# Mutating a minibinder against a rosid J domain-containing protein

A helical surface that mixes positive charges with nonpolar side chains poses a chemical problem: a binder must cover the nonpolar patches without leaving charged groups cut off from both water and a partner. The target here, a J domain-containing protein from rosids, presents such a surface to a 72-residue minibinder. All structures and binding changes come from prediction, not from laboratory measurement.

Target sequence: MECNKEAAFRVKEIAEKKFTKRDIAGARRFALKAQKLYPALDGLPQLLATLDVHMAADNRANGEVDWYRVLDVEPSASEDTIRSHYRKLALILHPDKNKAVGADGAFNIISEAWNLLSNKAKRIAYDRKRNVTDMDQKCSTLEIISANLS

Starting binder: DDDDDDDDYDSLKRRFDRFSREYRRAMDRFFAYFKANGADDDDLDRMFDYMNRRYFNRYQRLERRLEALKDQ

In silico complex, binder last:
């Protein structure tokens, strides 16, 4: 048995236990330690992706989840870019392949991000609420008014 | 402990196997200690720093050298 592989497995178990105690940042830190010890450890890419999604969802601005951050896209991203990132994450996180702790929750989170960001009306409403400053009234205000009139 | 004594595969293999047993015992002892006494993140971080200095990096180096000699 490879010693670094077993050490990585035990560290991964520590990471999983931290997640069940709702310490997602600690879980990610220890999952990265496991990856350093044995990069090819089974399930580790899925665990890290799962933890990243949960961390992104917990990181709220003005009480709102940053759904762009969840899908790792810029707020200005095209619908095609959002779809591409969603599909990549869904492949990694799909419950058939992802047995990591928190897998179902992570998949639900990216599905919610996709449901909101792929719907034009929902995305416009989300972007409006997300933009809490309207100090730049030249372009942003006119653009919002135009979108509402169409 | 001494990475420059690698004249042949069999000699290095014996050193690697001995080192691996020592590493295994240390790993089992540290995790058993933390399981029994409860470990906070600072204790775990200190343990990983110790294990890196003593075991993790040297294990990788010996393993890579064994693979290189195996190809010869």
């Amino acid at each position: 048995m490879e010693c670094n592989k077993e050490a990585a497995f035990r560290v991964k178990e520590i990471a999983e236990k931290k997640f069940t105690k709702r310490d997602i940042a600690g879980a990610r830190r220890f999952a990265l330690k496991a990856q350093k010890l044995y990069p090819a450890l089974d399930g580790l890419p899925q665990l890290l992706a799962t933890l990243d999604v949960h961390m992104a969802a917990d990181n709220r601005a003005n009480g709102e989840v940053d759904w762009y951050r969840v899908l790792d896209v810029e707020p200005s991203a095209s619908e095609d870019t959002i779809r591409s990132h969603y599909r990549k994450l869904a492949l990694i996180l799909h419950p058939d392949k992802n047995k990591a702790v928190g897998a179902d929750g992570a998949f639900n989170i990216i599905s919610e991000a996709w449901n909101l960001l792929s719907n034009k009306a929902k995305r416009i409403a989300y972007d409006r609420k997300r933009n809490v400053t309207d100090m730049d009234q030249k372009c942003s205000t006119l653009e919002i008014i135009s979108a509402n009139l169409s | 402990d001494d990475d420059d004594d690698d004249d042949d595969y069999d000699s290095l293999k014996r050193r690697f196997d001995r080192f691996s047993r020592e590493y295994r015992r240390a790993m089992d002892r540290f995790f058993a200690y933390f399981k029994a006494n409860g470990a906070d993140d600072d204790d775990l971080d200190r343990m990983f720093d110790y294990m890196n200095r003593r075991y993790f990096n040297r294990y990788q180096r010996l393993e890579r050298r064994l693979e290189a000699l195996k190809d010869q």

Each step mutates the incumbent, the best binder so far.

Step 1. Asp41 to Ala removes a loop carboxylate that pairs with target Lys18 and Arg29 but lies near target Asp23. Met51 to Phe alters a helix 2 residue with no steady contact. Through these mutations, predicted affinity rises, and both are kept. Neither new residue holds a target contact, but helix 1 repacks, bringing binder Phe30 onto target Ile14. Relief of repulsion from target Asp23 may contribute, although the two effects cannot be separated.

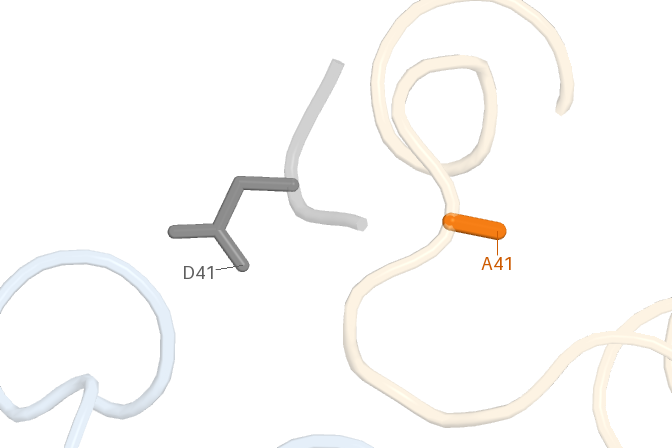
Asp41 to Ala, with the old binder laid onto the new pose, the old side chain gray and the new orange; target residues, blue in close-ups, are too distant to appear. The close-ups each come from a single predicted structure, whose polar contacts are dashed; a bond that most other predictions lack is treated as absent in the text.

Step 2. Asn52 to Ser and Phe56 to Leu shrink two helix 2 residues, the first grazing target Leu37 and the second resting on target Asn4 and Leu37. Modeling suggests that the binder gains affinity, and it becomes the incumbent. Ser52 brushes target Lys36, Leu56 lies against target Lys36 and Leu37, and binder Phe31 reaches target Ala7 and Val11. Smaller side chains may let the helices seat more closely.

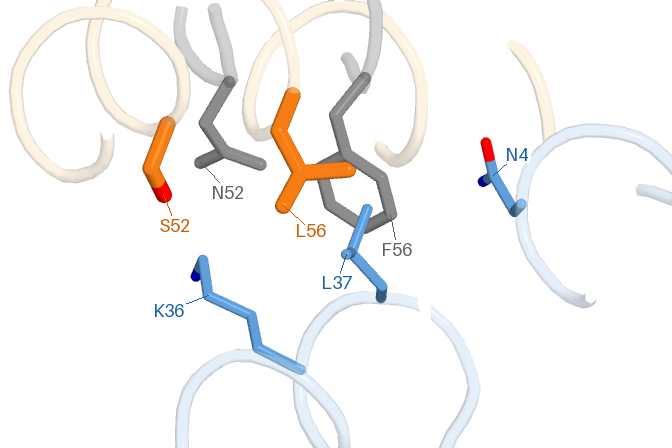
Phe56 to Leu and Asn52 to Ser, with target Asn4, Lys36 and Leu37.

Step 3. Ser11 to Thr changes a helix 1 residue outside the interface. Asp45 to Glu lengthens a helix 2 residue that forms salt bridges with target Arg29 and Lys33 and touches target Phe30. Against the target, the pair makes for a far worse predicted binder. No reliable pose emerges, and the known contacts do not explain so large a loss.

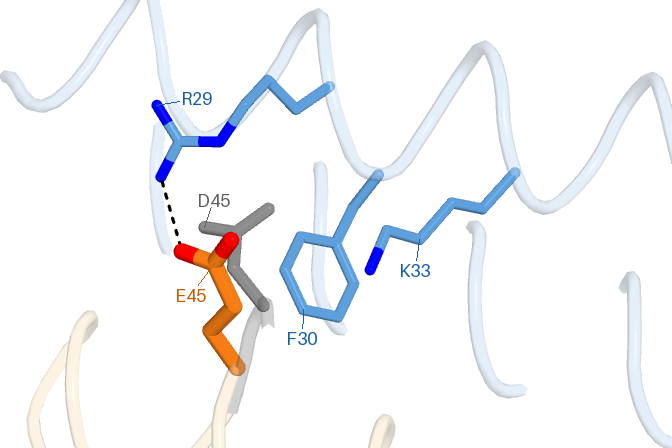
Asp45 to Glu, with target Arg29, Phe30 and Lys33.

Step 4. Phe34 to Tyr modifies a helix 1 ring lying on target Ile14, while Asn57 to Asp charges a helix 2 residue hydrogen-bonded to target Lys36. The binder bearing both is predicted to stick better than the incumbent, and replaces it. Tyr34 keeps its contact, Asp57 forms a salt bridge with the lysine, and binder Ala39 settles against target Lys17. The new charge pair is a plausible cause, though it is not tested alone.

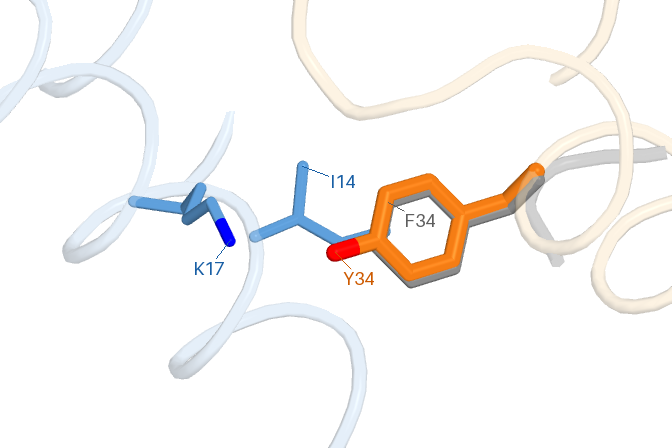
Phe34 to Tyr, with target Ile14 and Lys17.

Step 5. Ala39 to Gly trims a loop residue that touches target Lys17 and hydrogen-bonds through its backbone to target Lys18. Phe48 to Leu removes a helix 2 ring from target Lys33 and Leu37. Given these mutations, the variant is expected to fall far short of the incumbent in binding. Its placement is uncertain; a looser loop, reduced nonpolar packing or both could be responsible.

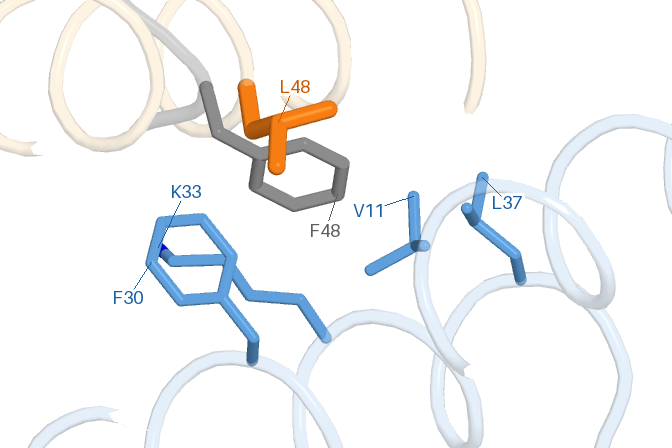
Phe48 to Leu, with target Val11, Phe30, Lys33 and Leu37.

Step 6. Tyr23 to Gln replaces a helix 1 residue that both covers and hydrogen-bonds to target Asn4. Leu56 to Ile reshapes the side chain on target Lys36 and Leu37. With these changes, computed affinity falls. Gln23 preserves the hydrogen bond but not the packing, whereas Ile56 keeps both partners, so the missing ring is the likelier cause.

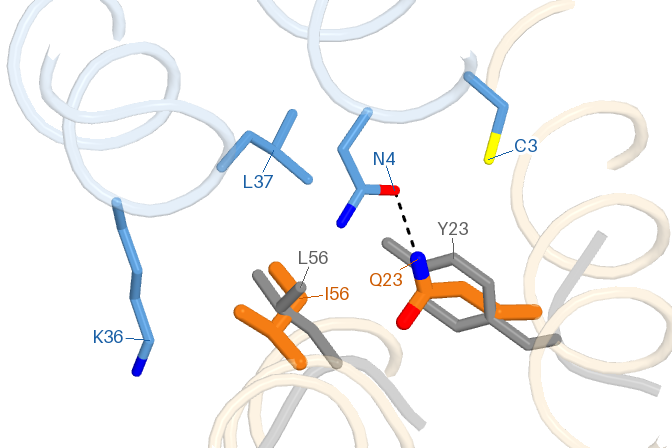
Leu56 to Ile and Tyr23 to Gln, with target Cys3, Asn4, Lys36 and Leu37.

Step 7. Phe30 to Tyr adds a hydroxyl to a binder helix 1 ring on target Ile14, and Leu44 to Ala shortens a helix 2 residue on the target's own Phe30. Modeling suggests a large loss of affinity. The pose shifts: Ala44 still meets target Phe30, Tyr30 only grazes it, and loop contacts with target Lys17 and Lys21 disappear. Either mutation may disturb the nonpolar packing that positions the loop.

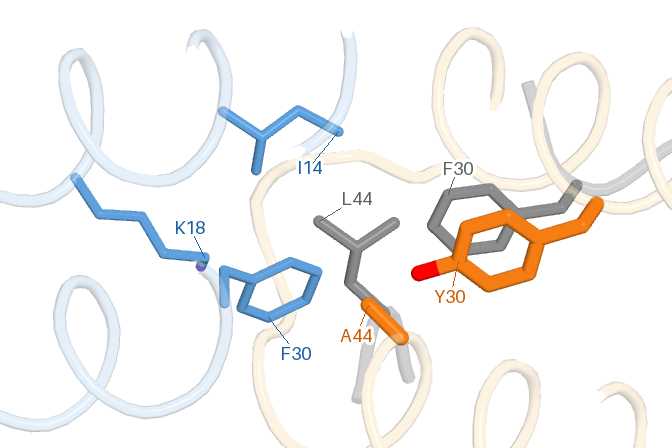
Leu44 to Ala and Phe30 to Tyr, with target Ile14, Lys18 and Phe30.

Step 8. Arg24 to Lys alters a helix 1 residue without a steady partner, and Leu44 to Gln makes the contact with target Phe30 polar. The pair makes for a much weaker binder in the model. Lys24 pairs with target Glu6 but approaches the like charge of target Arg10. Gln44 turns to hydrogen-bond with target Lys18, while binder Ala39 loses its contacts. Together with step 7, this suggests that position 44 needs nonpolar bulk.

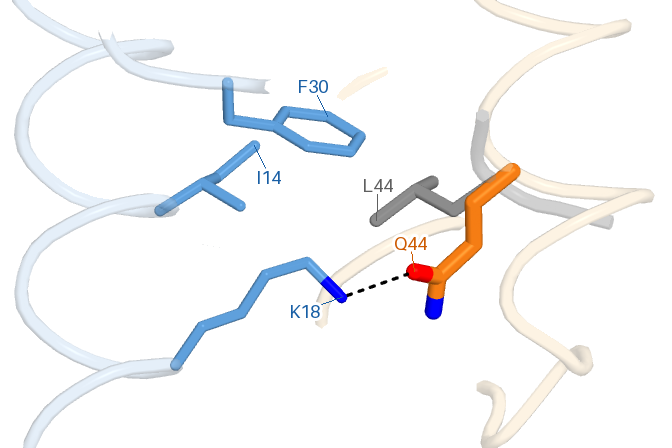
Leu44 to Gln, with target Ile14, Lys18 and Phe30.

Step 9. Ala39 to Leu enlarges the loop residue beside target Lys17 and Lys18, and Phe51 to Leu replaces a ring that skims target Leu37. The binder bearing them is predicted to stick far worse than the incumbent. It has no dependable pose, so crowding at the loop is only a conjecture.

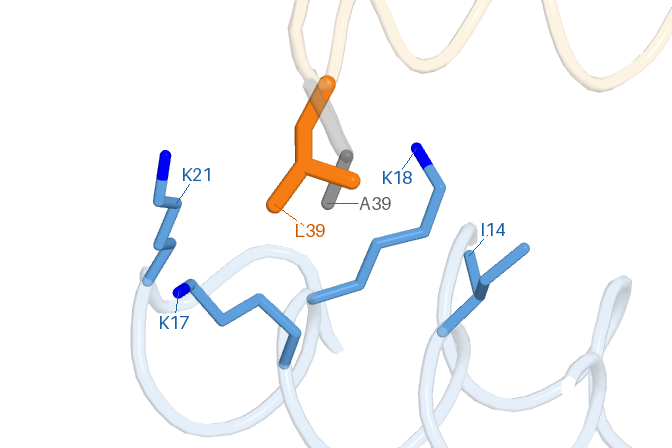
Ala39 to Leu, laid onto the earlier pose, with target Ile14, Lys17, Lys18 and Lys21.

Step 10. Asp40 to Val removes a loop charge paired with target Lys21, and Leu56 to Phe restores the original ring where leucine meets target Lys36 and Leu37. The variant is expected to fall well below the incumbent in binding. Val40 finds no partner, Phe56 lies on target Ala7 and Leu37, and binder Phe31 loses target Ala7. Both the broken salt bridge and competition between the rings may contribute to this large loss.

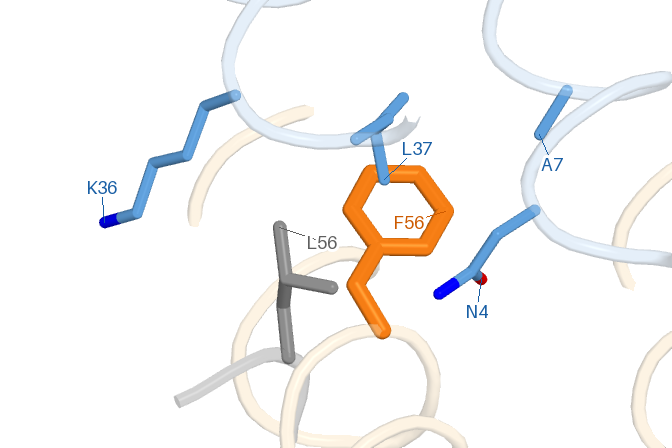
Leu56 to Phe, with target Asn4, Ala7, Lys36 and Leu37.

Step 11. Arg24 to Ala truncates a residue with no lasting contact, and Asp45 to Glu extends the acid facing target Arg29, Phe30 and Lys33. Through these mutations, predicted affinity holds about steady, and the incumbent stays. Ala24 remains unengaged, and Glu45 keeps both salt bridges. Either acid apparently suits these flexible partners, which points to Thr11, or its combination with Glu45, as the problem in step 3.

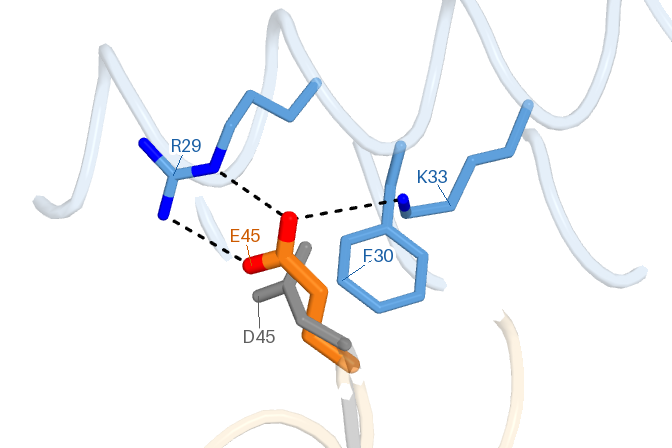
Asp45 to Glu, with target Arg29, Phe30 and Lys33.

Step 12. Tyr59 to Gln and Gln60 to Asp alter neighbors in helix 2. The tyrosine lightly touches target Cys3 and Asn4, and the original glutamine hydrogen-bonds to the backbone of target Lys36. Modeling suggests that the binder loses affinity. Gln59 bonds to target Asn4, but Asp60 has no partner and binder Asp57 loses its salt bridge. Aspartate cannot donate a hydrogen bond as glutamine does, which may explain the loss.

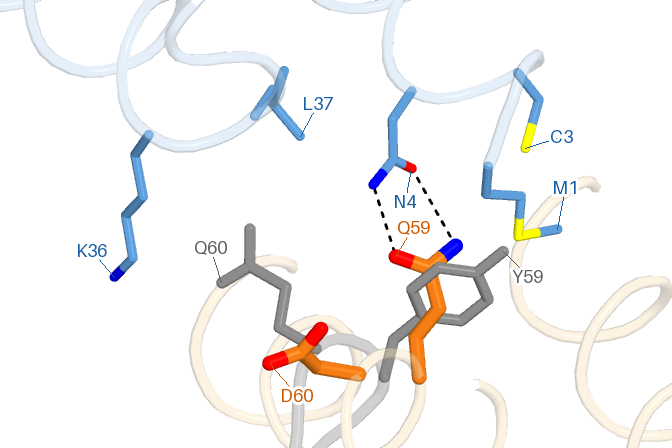
Tyr59 to Gln and Gln60 to Asp, with target Cys3, Asn4 and Lys36.

Step 13. Ala39 to Tyr places a ring in the loop beside target Lys17 and Lys18, and Asp49 to Leu removes a helix 2 acid paired with target Lys33. Against the target, they make for a far poorer predicted binder. Tyr39 still touches target Lys17 but loses the backbone hydrogen bond, Leu49 is unengaged, and helix 1 contacts rearrange. Loop crowding and the missing salt bridge are both plausible causes.

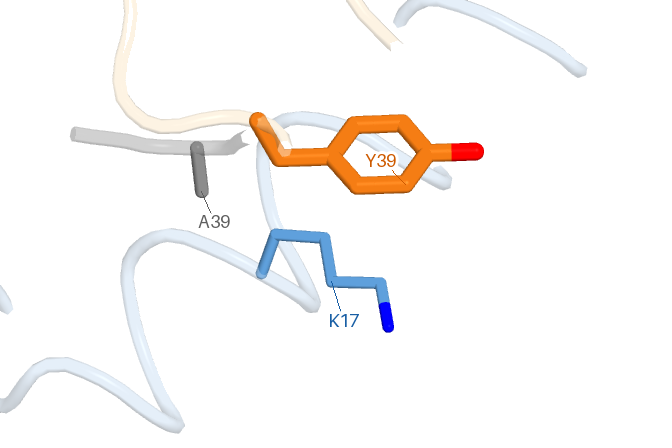
Ala39 to Tyr, with target Lys17 and the old binder laid onto the new pose.

Step 14. Asp45 to Glu, facing target Arg29, Phe30 and Lys33, accompanies Phe48 to Pro, which replaces the ring on target Lys33 and Leu37. The binder bearing both is modeled as sticking far less well than the incumbent. It cannot be placed with confidence. Since step 11 tolerates Glu45, proline is the likely cause, as it removes the ring and tends to break helices.

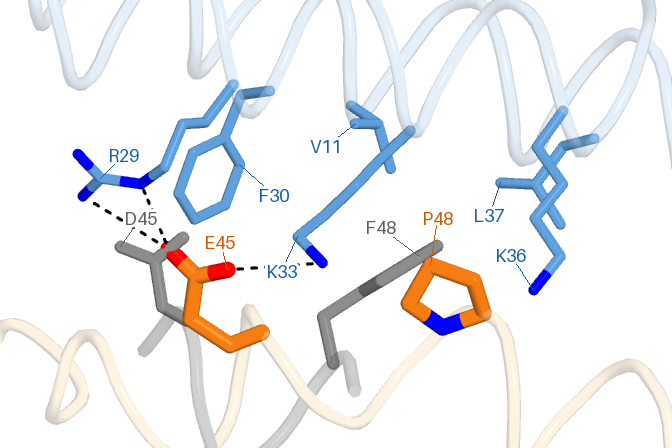
Asp45 to Glu and Phe48 to Pro, with target Arg29, Phe30, Lys33 and Leu37.

Step 15. Ser52 to Leu replaces a residue that, in the incumbent, hydrogen-bonds to target Lys36. Tyr59 to Leu removes the ring skirting target Cys3 and Asn4. Given both, the variant is expected to trail the incumbent in binding by a wide margin. Leu52 makes no steady contact, Leu59 meets target Met1, and binder Gln60 loses its hydrogen bond. Bulk at position 52 may disrupt the polar network around target Lys36.

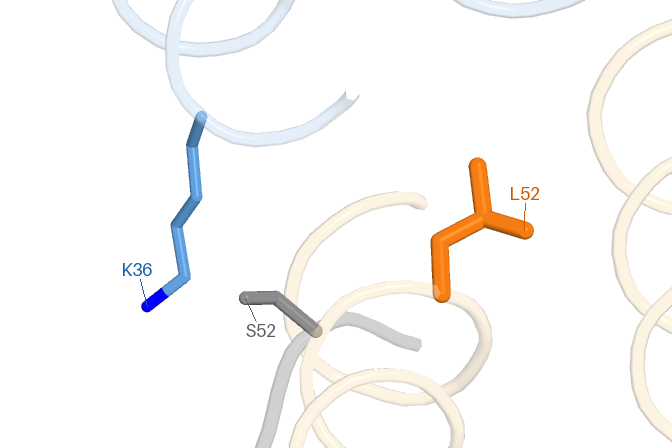
Ser52 to Leu, with target Lys36.

Step 16. Met27 to Ile changes a helix 1 residue on target Ala7, alongside Asp45 to Glu opposite target Arg29, Phe30 and Lys33. With these mutations, computed affinity is about unchanged, and the incumbent stays. Ile27 and Glu45 retain those partners, suggesting that chemical class matters more than exact shape at both positions.

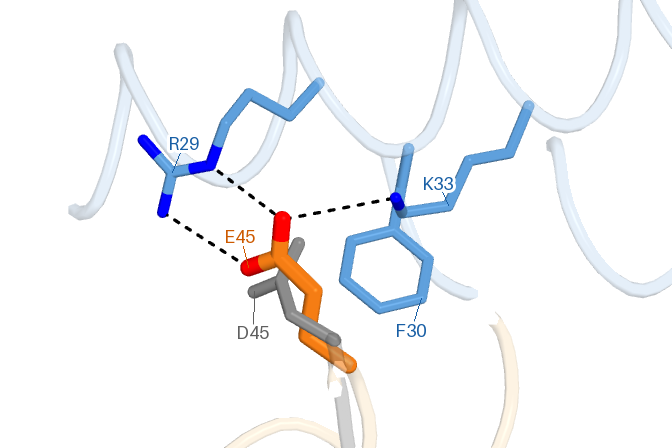
Asp45 to Glu, with target Arg29, Phe30 and Lys33.

Step 17. Phe48 to Gln substitutes an amide for the ring on target Lys33 and Leu37, and Gln60 to Asp replaces the residue bonded to the backbone of target Lys36. Modeling suggests a steep loss of affinity. No trustworthy pose results. The loss exceeds that of step 12, which also contains Asp60, consistent with a need for the ring at position 48.

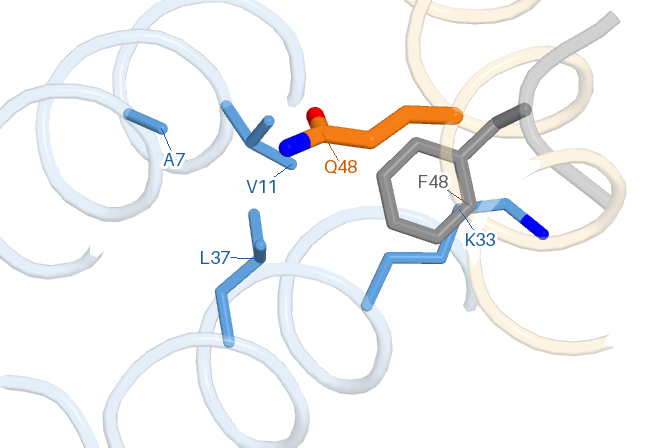
Phe48 to Gln, laid onto the earlier pose, with target Ala7, Val11, Lys33 and Leu37.

The best design is that of step 4, predicted to bind far better than the start and with a confidently modeled interface. It carries Asp41 to Ala, Met51 to Phe, Asn52 to Ser, Phe56 to Leu, Phe34 to Tyr and Asn57 to Asp.

Final binder: DDDDDDDDYDSLKRRFDRFSREYRRAMDRFFAYYKANGADADDLDRMFDYFSRRYLDRYQRLERRLEALKDQ

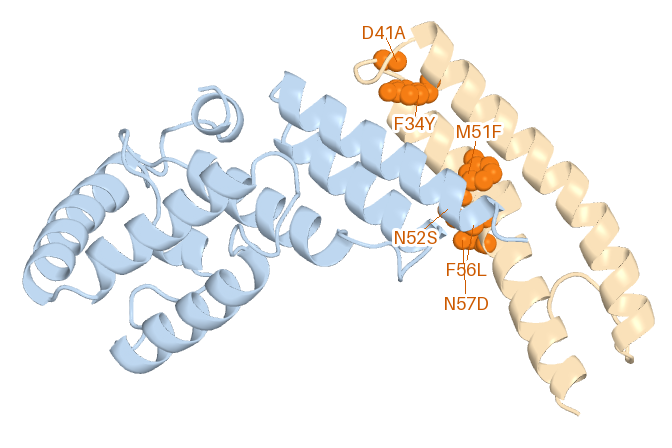
The final complex, with the target pale blue, the binder pale orange and side chains that differ from the start as orange spheres.

The predictions favor a nonpolar center bordered by acids and hydrogen-bonding groups, although paired mutations leave individual contributions inferred. On binder helix 1, Tyr23 covers target Asn4, Met or Ile at 27 meets target Ala7, and rings at 30, 31 and 34 cover target Ala7, Val11 and Ile14. On helix 2, Leu44, Phe48 and Leu56 cover target Phe30 and Leu37. Around them, binder Asp40, Asp or Glu at 45, Asp49 and Asp57 complement target Lys21, Arg29, Lys33 and Lys36, and binder Ser52 and Gln60 add hydrogen bonds to that last lysine.

The predictions disfavor designs that replace binder Phe48, make position 44 small or polar, exchange Ala39 for glycine or a bulky residue, or strip the target's lysines of their partners. Acids appear to need careful placement, since the favored design omits the one at position 41, near target Asp23.